User: The target is a bacterial DUF2442 domain-containing protein, and the binder is a 90-residue minibinder. Where do they meet?

Target: MSTLRIEQSEARAQHVKVTADTLTVDLTDGRTISVPLAWFPRLLHGSVSERSNWRFIARGEGIHWTNLDEDISVEGLLHGQQSRESHASLERWLKNRQRKKSSHDKTPNRGLQPTLCTQKTRARRG

Starting binder: MSKEEKAEAFQEEVDDYLFLIAIAGEEKDKEAFEKLLSELKKRLKEGIKELRALFKEEESEKQKYLSNFIKDILRRFKEKVRAAEKILYQ

In silico complex, binder last:
């Protein structure tokens, strides 16, 4: 069992493309997977820059979006897994995100405390 | 490699563990979850100690950078482990 999983893990992400409505991932075994971006609400709410700011993790078994703190697994995509982030967790993340954007978009209030915004973890297999 | 680059490499190691912990939760693999969590706790303790020693002689601006960096990693650790636990025991 574990040996077979190691061989199947050779199907790893090697190219990622995010558009306004689609996440597309090319795999090392020649397959391409495209899924609706709405499966991953943090990507859906992300800017073009944030959607583009990703890296491979676990040697291509997953993809991590740094600013959005979103992880998507290749195995999860192959099994049709969507985000399992709770509605409450997503709403907290959206509220914190709006506060940060509002602070940056307006004359900055340089308050005495730096704002440290913590993102909620999500369960996921991309 | 700069001190900041070493901190980023440590963050990437933590990200890998958190990803694998989330997978263990999704797969309902309690043994893998506990093993990965134990390993990550040890790596966090060691890595934070190393970074604090590495930045010990730095100016206050770099000390603030490290403090915020550690707070963020620990907050992400707690949040992601809690999320994986909820899925594991559903």
């Amino acid at each position: 069992m574990s040996t077979l999983r190691i061989e199947q893990s050779e199907a790893r992400a090697q190219h990622v493309k995010v558009t306004a409505d689609t996440l597309t991932v090319d795999l090392t075994d020649g397959r391409t997977i495209s899924v609706p971006l709405a499966w991953f609400p943090r990507l859906l709410h992300g800017s073009v820059s944030e959607r583009s700011n990703w890296r491979f993790i676990a040697r291509g078994e997953g993809i991590h979006w740094t600013n959005l703190d979103e992880d998507i697994s290749v195995e999860g995509l192959l099994h049709g897994q969507q985000s399992r982030e709770s509605h409450a967790s997503l709403e907290r993340w959206l509220k914190n995100r709006q506060r940060k954007k509002s602070s940056h978009d307006k004359t900055p209030n340089r308050g005495l405390q730096p704002t440290l915004c913590t993102q909620k973890t999500r369960a996921r297999r991309g | 490699m700069s001190k900041e680059e070493k901190a980023e490499a440590f963050q990437e190691e933590v990200d890998d563990y958190l990803f694998l912990i989330a997978i263990a939760g999704e797969e309902k693999d309690k043994e893998a979850f506990e093993k990965l969590l134990s390993e990550l706790k040890k790596r966090l303790k060691e890595g934070i100690k190393e970074l604090r020693a590495l930045f010990k002689e730095e100016e206050s601006e770099k000390q603030k950078y490290l403090s915020n960096f550690i707070k963020d990693i620990l907050r992400r650790f707690k949040e992601k482990v809690r999320a994986a636990e909820k899925i594991l025991y559903q």

Expert: The site lies mostly on target strands, including R55, I57, H64, D69 and D71, with loop residues A58 and R84 alongside. Binder helices 1 and 3 face it. Every structure here is a computed model and every outcome a prediction, with nothing measured.

User: Binder D16, on helix 1, hydrogen-bonds to the backbone of target A58. How would D16T change engagement?

Expert: It is predicted to strengthen engagement and becomes the running best. Threonine rests against target A58, the binder shifts, and its K80 gains a hydrogen bond to the backbone of target D69, which may explain the improvement.

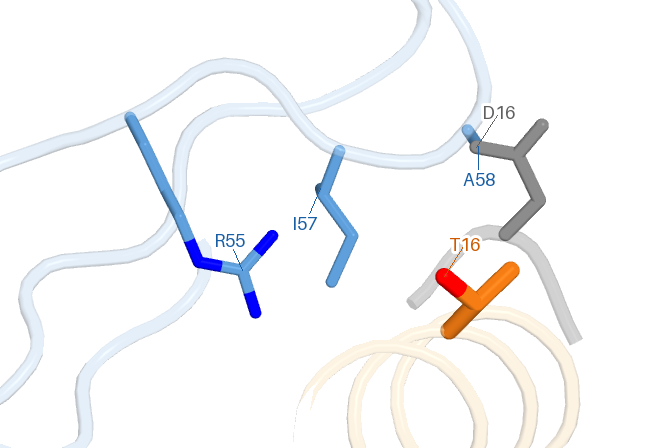
D16T, with the old side chain gray, the new one orange, and target R55, I57 and A58 blue. Here and below, any dashes link polar atoms that lie close in one sampled model; a bond that most other predictions lack is treated as absent in the text.

User: That threonine touches only target A58. Does T16E make the binder less effective?

Expert: No, more effective in the prediction, so E16 is carried forward. It contacts target I57 as well as A58, probably because its longer side chain offers packing surface while keeping a water-friendly acidic tip.

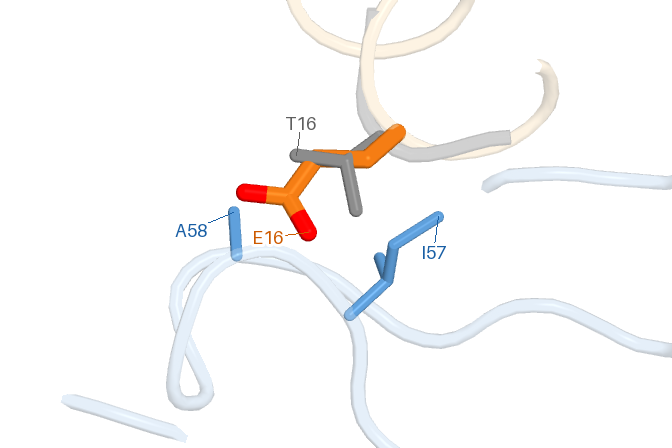
T16E beside target I57 and A58.

User: Binder F19, on helix 1, lies against target I57, A58, E61, G62, D71 and S73. Would F19S bind better or worse than the running best?

Expert: Far worse, by prediction. No reliable arrangement emerges, but serine is presumably too small to cover the surface beneath the ring.

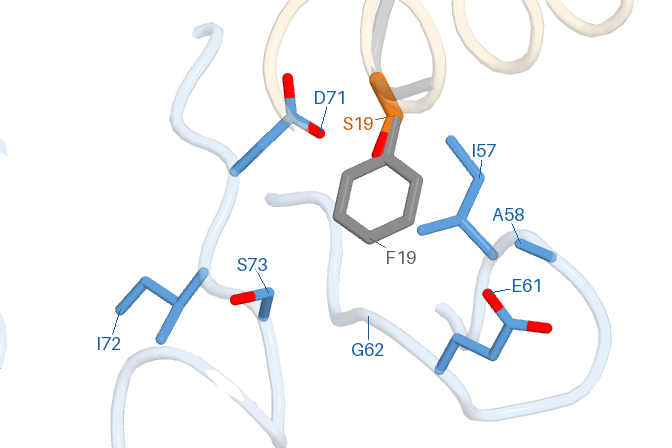
F19S overlaid on the earlier pose, with target residues including I57, G62 and S73.

User: Binder D15, on helix 1, forms a salt bridge with target R55 and touches and hydrogen-bonds to target H64. Binder E79, on helix 3, has no stable contact. How would D15H/E79D change engagement?

Expert: Predicted engagement weakens sharply. Histidine hydrogen-bonds to target R55 and D71, but the salt bridge is gone, and binder D79 stays unengaged. The binder shifts, losing some contact with target I57 and D69. The missing charge at 15 is a plausible cause, though neither substitution is isolated.

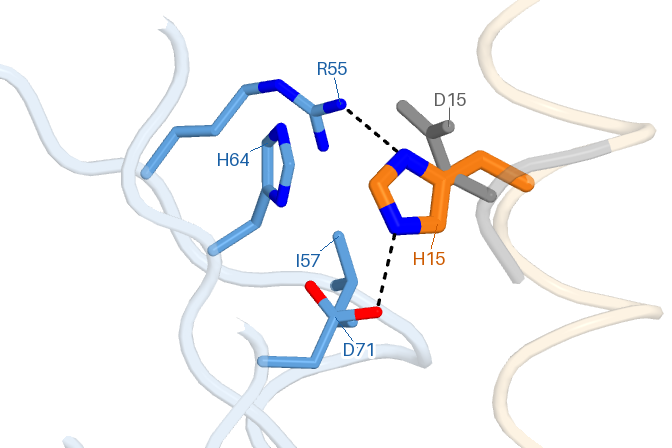
D15H with target R55, I57, H64 and D71.

User: Does D15V/K64R, replacing that same aspartate and a binder lysine with no regular partner, render it less effective?

Expert: Yes, less effective as modelled. Valine retains only packing against target H64, binder R64 finds no partner, and binder E16 loses target I57. Valine's inability to pair with target R55 may be responsible.

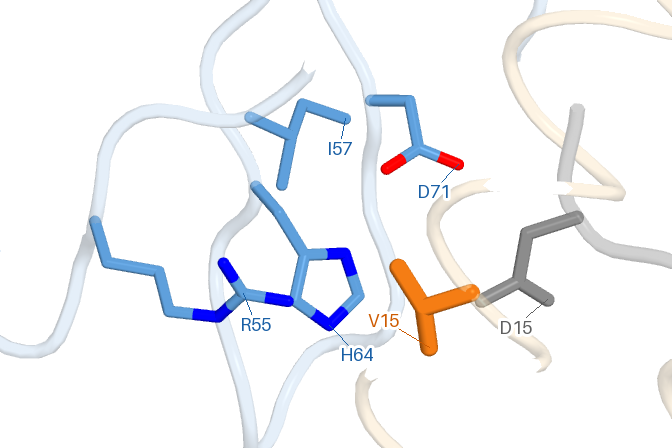
D15V with target R55, I57, H64 and D71.

User: Binder E16 touches target I57 and A58, both also part of the patch under binder F19. Would E16K/F19L bind better or worse?

Expert: Much worse, the prediction says. Lysine touches only target A58, and leucine only target E61, G62 and S73. The binder shifts, and its R76 replaces its D15 against target H64. The reversed charge, the lost ring or both could be the cause.

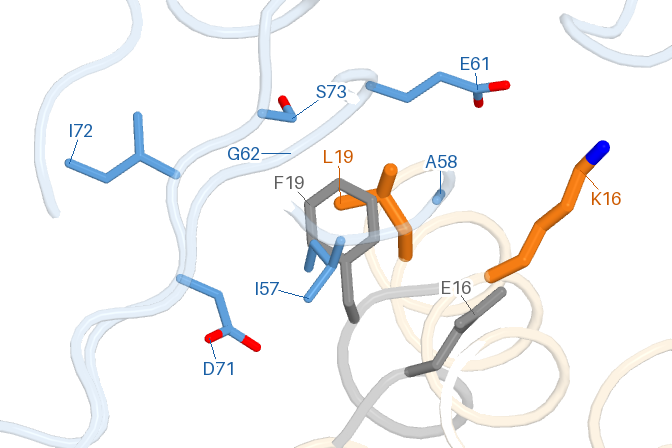
E16K/F19L with target residues including I57, A58, E61 and S73.

User: Binder R76, on helix 3, leans on target D69 in a salt bridge. How would R76P affect engagement?

Expert: It is expected to weaken it greatly. Proline only grazes target D69, and the shifted binder loses its hydrogen bond to that residue's backbone. Losing the charge probably hurts, and proline may also distort the helix.

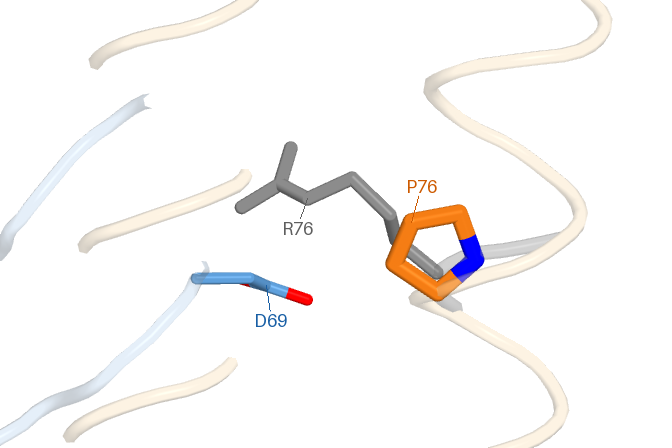
R76P near target D69, with the old binder overlaid on the new pose.

User: On helix 1, binder E12 rests against target R55, and binder E16 against target I57 and A58. Does E12W/E16F make binding less effective?

Expert: Yes, far less in the prediction, with no dependable pose to inspect. Two bulky rings may crowd the site, and both substitutions remove negative charge near target R55.

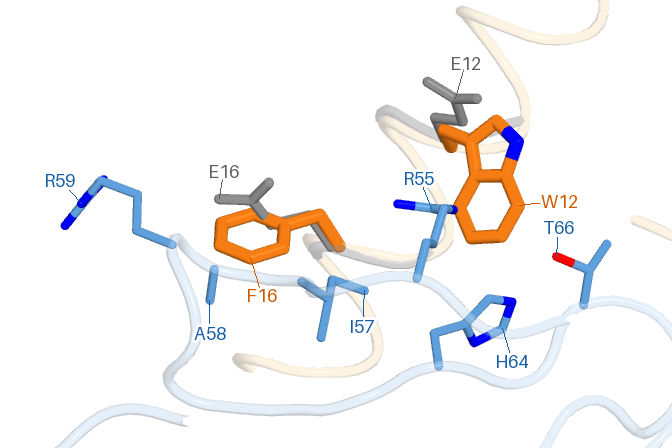
E12W/E16F overlaid on the earlier pose, with target residues including R55, I57 and A58.

User: Would E12D/F19E, shortening that neighbor of target R55 and replacing the broadly packed ring, bind better or worse?

Expert: Predicted binding is far worse, and the binder's placement is uncertain. Glutamate at 19 would put negative charge near target E61 and D71, a likely mismatch, though E12D may contribute.

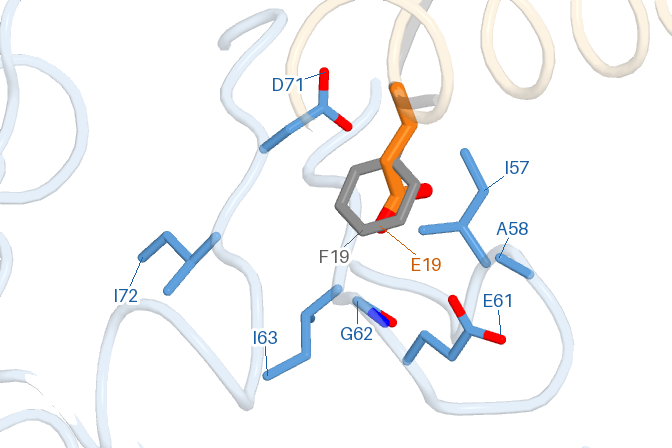
F19E overlaid on the earlier pose, with target residues including I57, E61 and D71.

User: Binder L20, on helix 1, grazes target A58. Binder K80, on helix 3, pairs with target D69 and D71 and hydrogen-bonds to the former's backbone. How would L20K/K80N change engagement?

Expert: Computed engagement falls steeply. The binder sits differently, with its K20 unengaged and its N80 touching target R55 and hydrogen-bonding to the backbones of target W54 and F56. This suggests the lysine at 80 helps set the orientation, although the two effects cannot be separated.

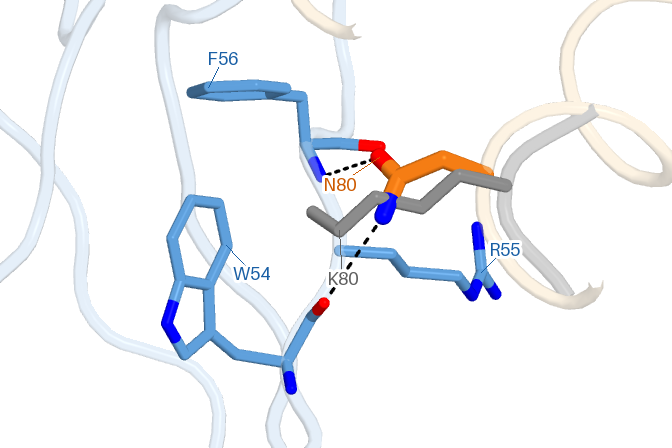
K80N with target W54, R55 and F56, and the old binder overlaid on the new pose.

User: Does E16L alone, replacing the glutamate against target I57 and A58, leave the binder less effective?

Expert: Yes, much less, by prediction. The pose shifts and leucine touches only target A58. Hydrophobic bulk is apparently no substitute for glutamate's reach and polar end.

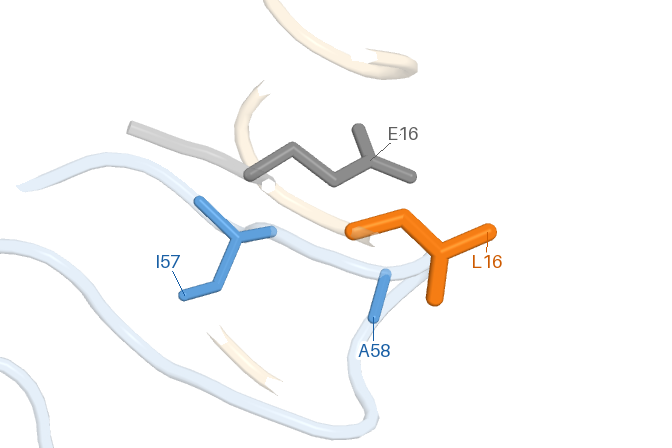
E16L beside target I57 and A58.

User: Binder D15 pairs with target R55, and binder K80 with target D69 and D71. Would the D15E/K80Q mutant bind better or worse?

Expert: Far worse as modelled, without a trustworthy pose. Glutamine cannot form salt bridges, and the longer acid at 15 may fit poorly, so either could be responsible.

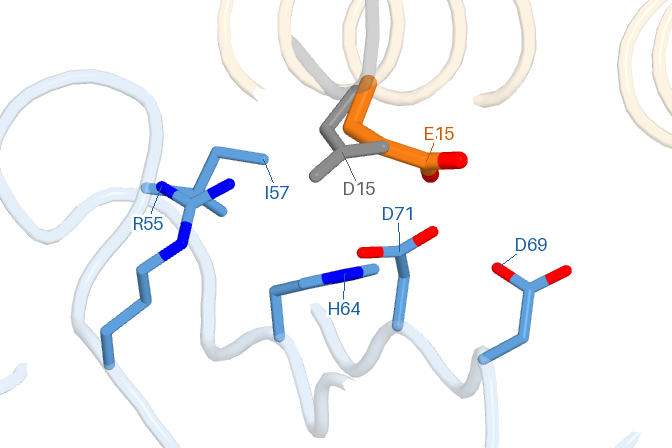
D15E overlaid on the earlier pose, with target residues including R55 and H64.

User: Binder D15 holds target R55 and H64, while binder E27, further along helix 1, has no lasting contact. How would D15Q/E27D alter engagement?

Expert: It is predicted to weaken it severely. In a shifted pose, glutamine touches target H64 and hydrogen-bonds to target R55 without a salt bridge. Binder D27 pairs with target R5 but sits near target E75. Both the lost charge pair and repulsion between acids could matter.

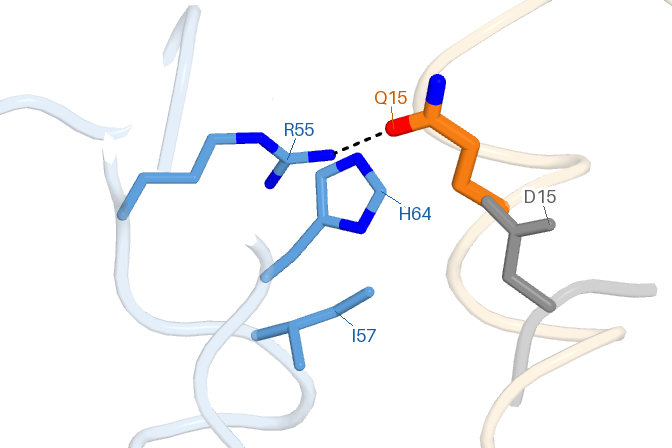
D15Q with target R55, I57 and H64.

User: Does D15I, changing only that partner of target R55 and H64, make the binder less effective?

Expert: Yes, far less in the model. Isoleucine still touches target H64, but the binder shifts and its E16 leaves target I57. This single substitution shows that position 15 matters, probably through aspartate's salt bridge and hydrogen bond.

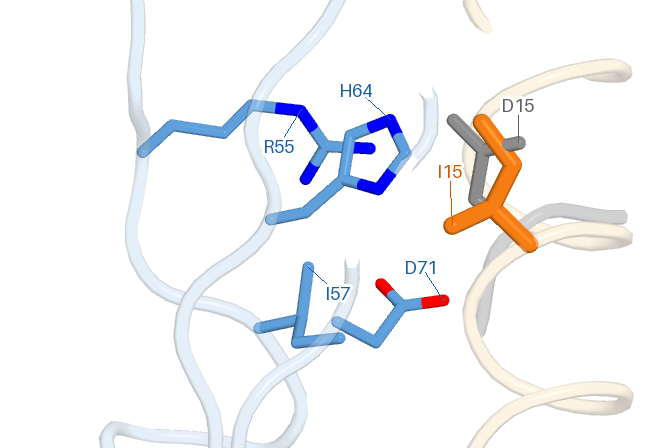
D15I with target R55, I57, H64 and D71.

User: Binder E26, on helix 1, forms a salt bridge with target R84. Would E26S bind better or worse than the running best?

Expert: Neither; predicted binding is about the same, and E26 stays. Serine only brushes target Q81 and R84. The bridge to this loop seems to add little, perhaps because water competes for both charges.

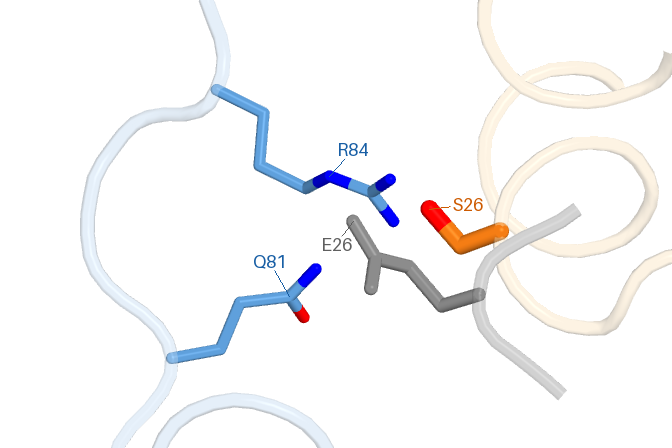
E26S beside target Q81 and R84.

User: Binder E79 has no consistent target partner. How would E79W change engagement?

Expert: Modelled engagement is much weaker. Tryptophan reaches target R92, but the binder shifts, its E16 losing target I57 and its K80 the backbone hydrogen bond to target D69. The new contact may draw the binder out of a better position.

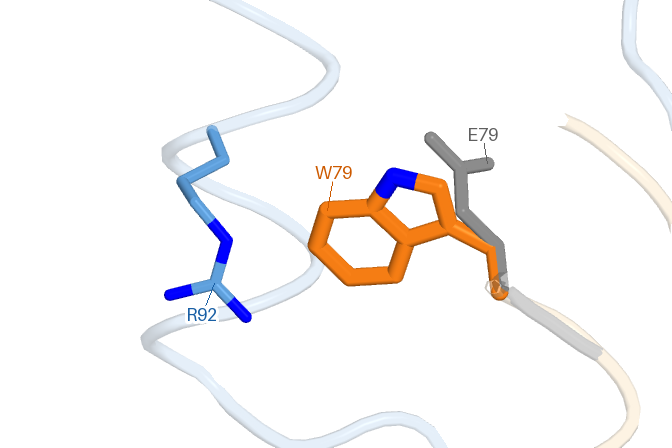
E79W near target R92, with the old binder overlaid on the new pose.

User: Does R76H, replacing the arginine paired with target D69, render the binder less effective?

Expert: Yes, by a wide predicted margin. Histidine hydrogen-bonds to target D69, but the salt bridge disappears and the pose shifts. Together with R76P, this suggests a need for a long, positive side chain.

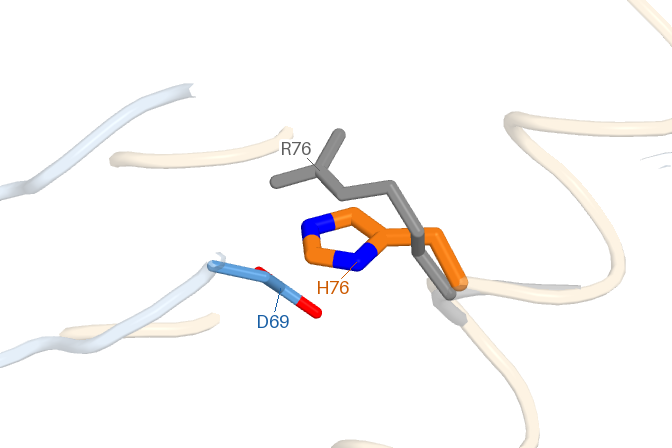
R76H near target D69, with the old binder overlaid on the new pose.

User: On helix 1, binder I23 just brushes target S73, and binder E27 lacks a stable partner. Would I23R/E27R bind better or worse?

Expert: Better, by prediction, and it becomes the running best. Binder R23 forms a salt bridge with target E61, binder R27 forms one with E75 on a target helix, and binder E26 settles against target Q81. Complementing those acids probably helps, though neither arginine can be credited alone.

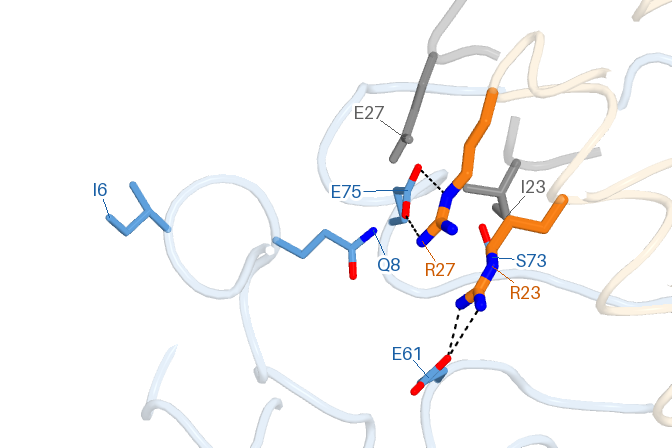
I23R/E27R with target I6, Q8, E61, S73 and E75.

User: In this design, binder D15 still bonds with target R55 and H64. How would D15P change engagement?

Expert: It is expected to weaken it drastically. Proline keeps only packing against target H64. Binder E12 trades its packing against target R55 for a backbone hydrogen bond, binder E16 loses target I57, and binder F19 loses target D71. The missing acid likely matters again, possibly compounded by helix strain.

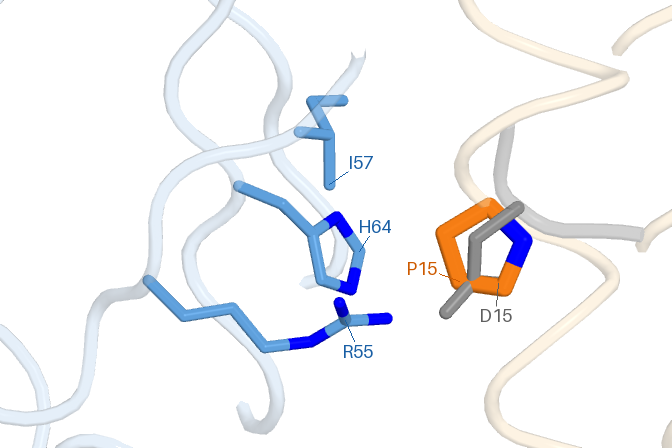
D15P with target R55, I57 and H64.

User: Which design is best overall?

Expert: The one carrying D16E/I23R/E27R relative to the start. It is predicted to bind far better than the starting binder, and its interface is modelled with confidence.

Final binder: MSKEEKAEAFQEEVDEYLFLIARAGERKDKEAFEKLLSELKKRLKEGIKELRALFKEEESEKQKYLSNFIKDILRRFKEKVRAAEKILYQ

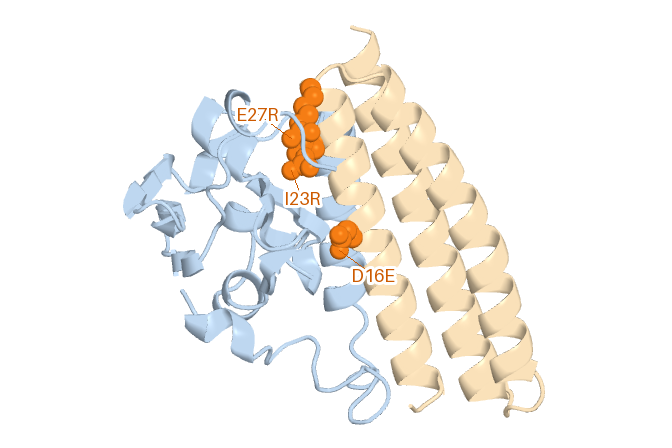
The final complex, with the target pale blue, the binder pale orange, and side chains that differ from the start as orange spheres.

User: What does this target want from a binder?

Expert: The predictions favor an aromatic anchor surrounded by matched charges. On binder helix 1, that means phenylalanine at 19 covering the patch around target I57 and G62, aspartate at 15 for target R55 and H64, and glutamate at 16 against target I57 and A58. Arginines at 23 and 27 are favored as a pair, facing target E61 and E75. On helix 3, the models prefer arginine at 76 for target D69 and lysine at 80 for target D69 and D71, though the evidence for 80 comes only from double mutants. Binder position 26 tolerates serine.

The predictions argue against shrinking the ring at 19, removing the charge at 15 or 76, placing leucine at 16 or tryptophan at 79, and putting proline at these helical contacts. A new contact does not appear to help when it costs the established ones.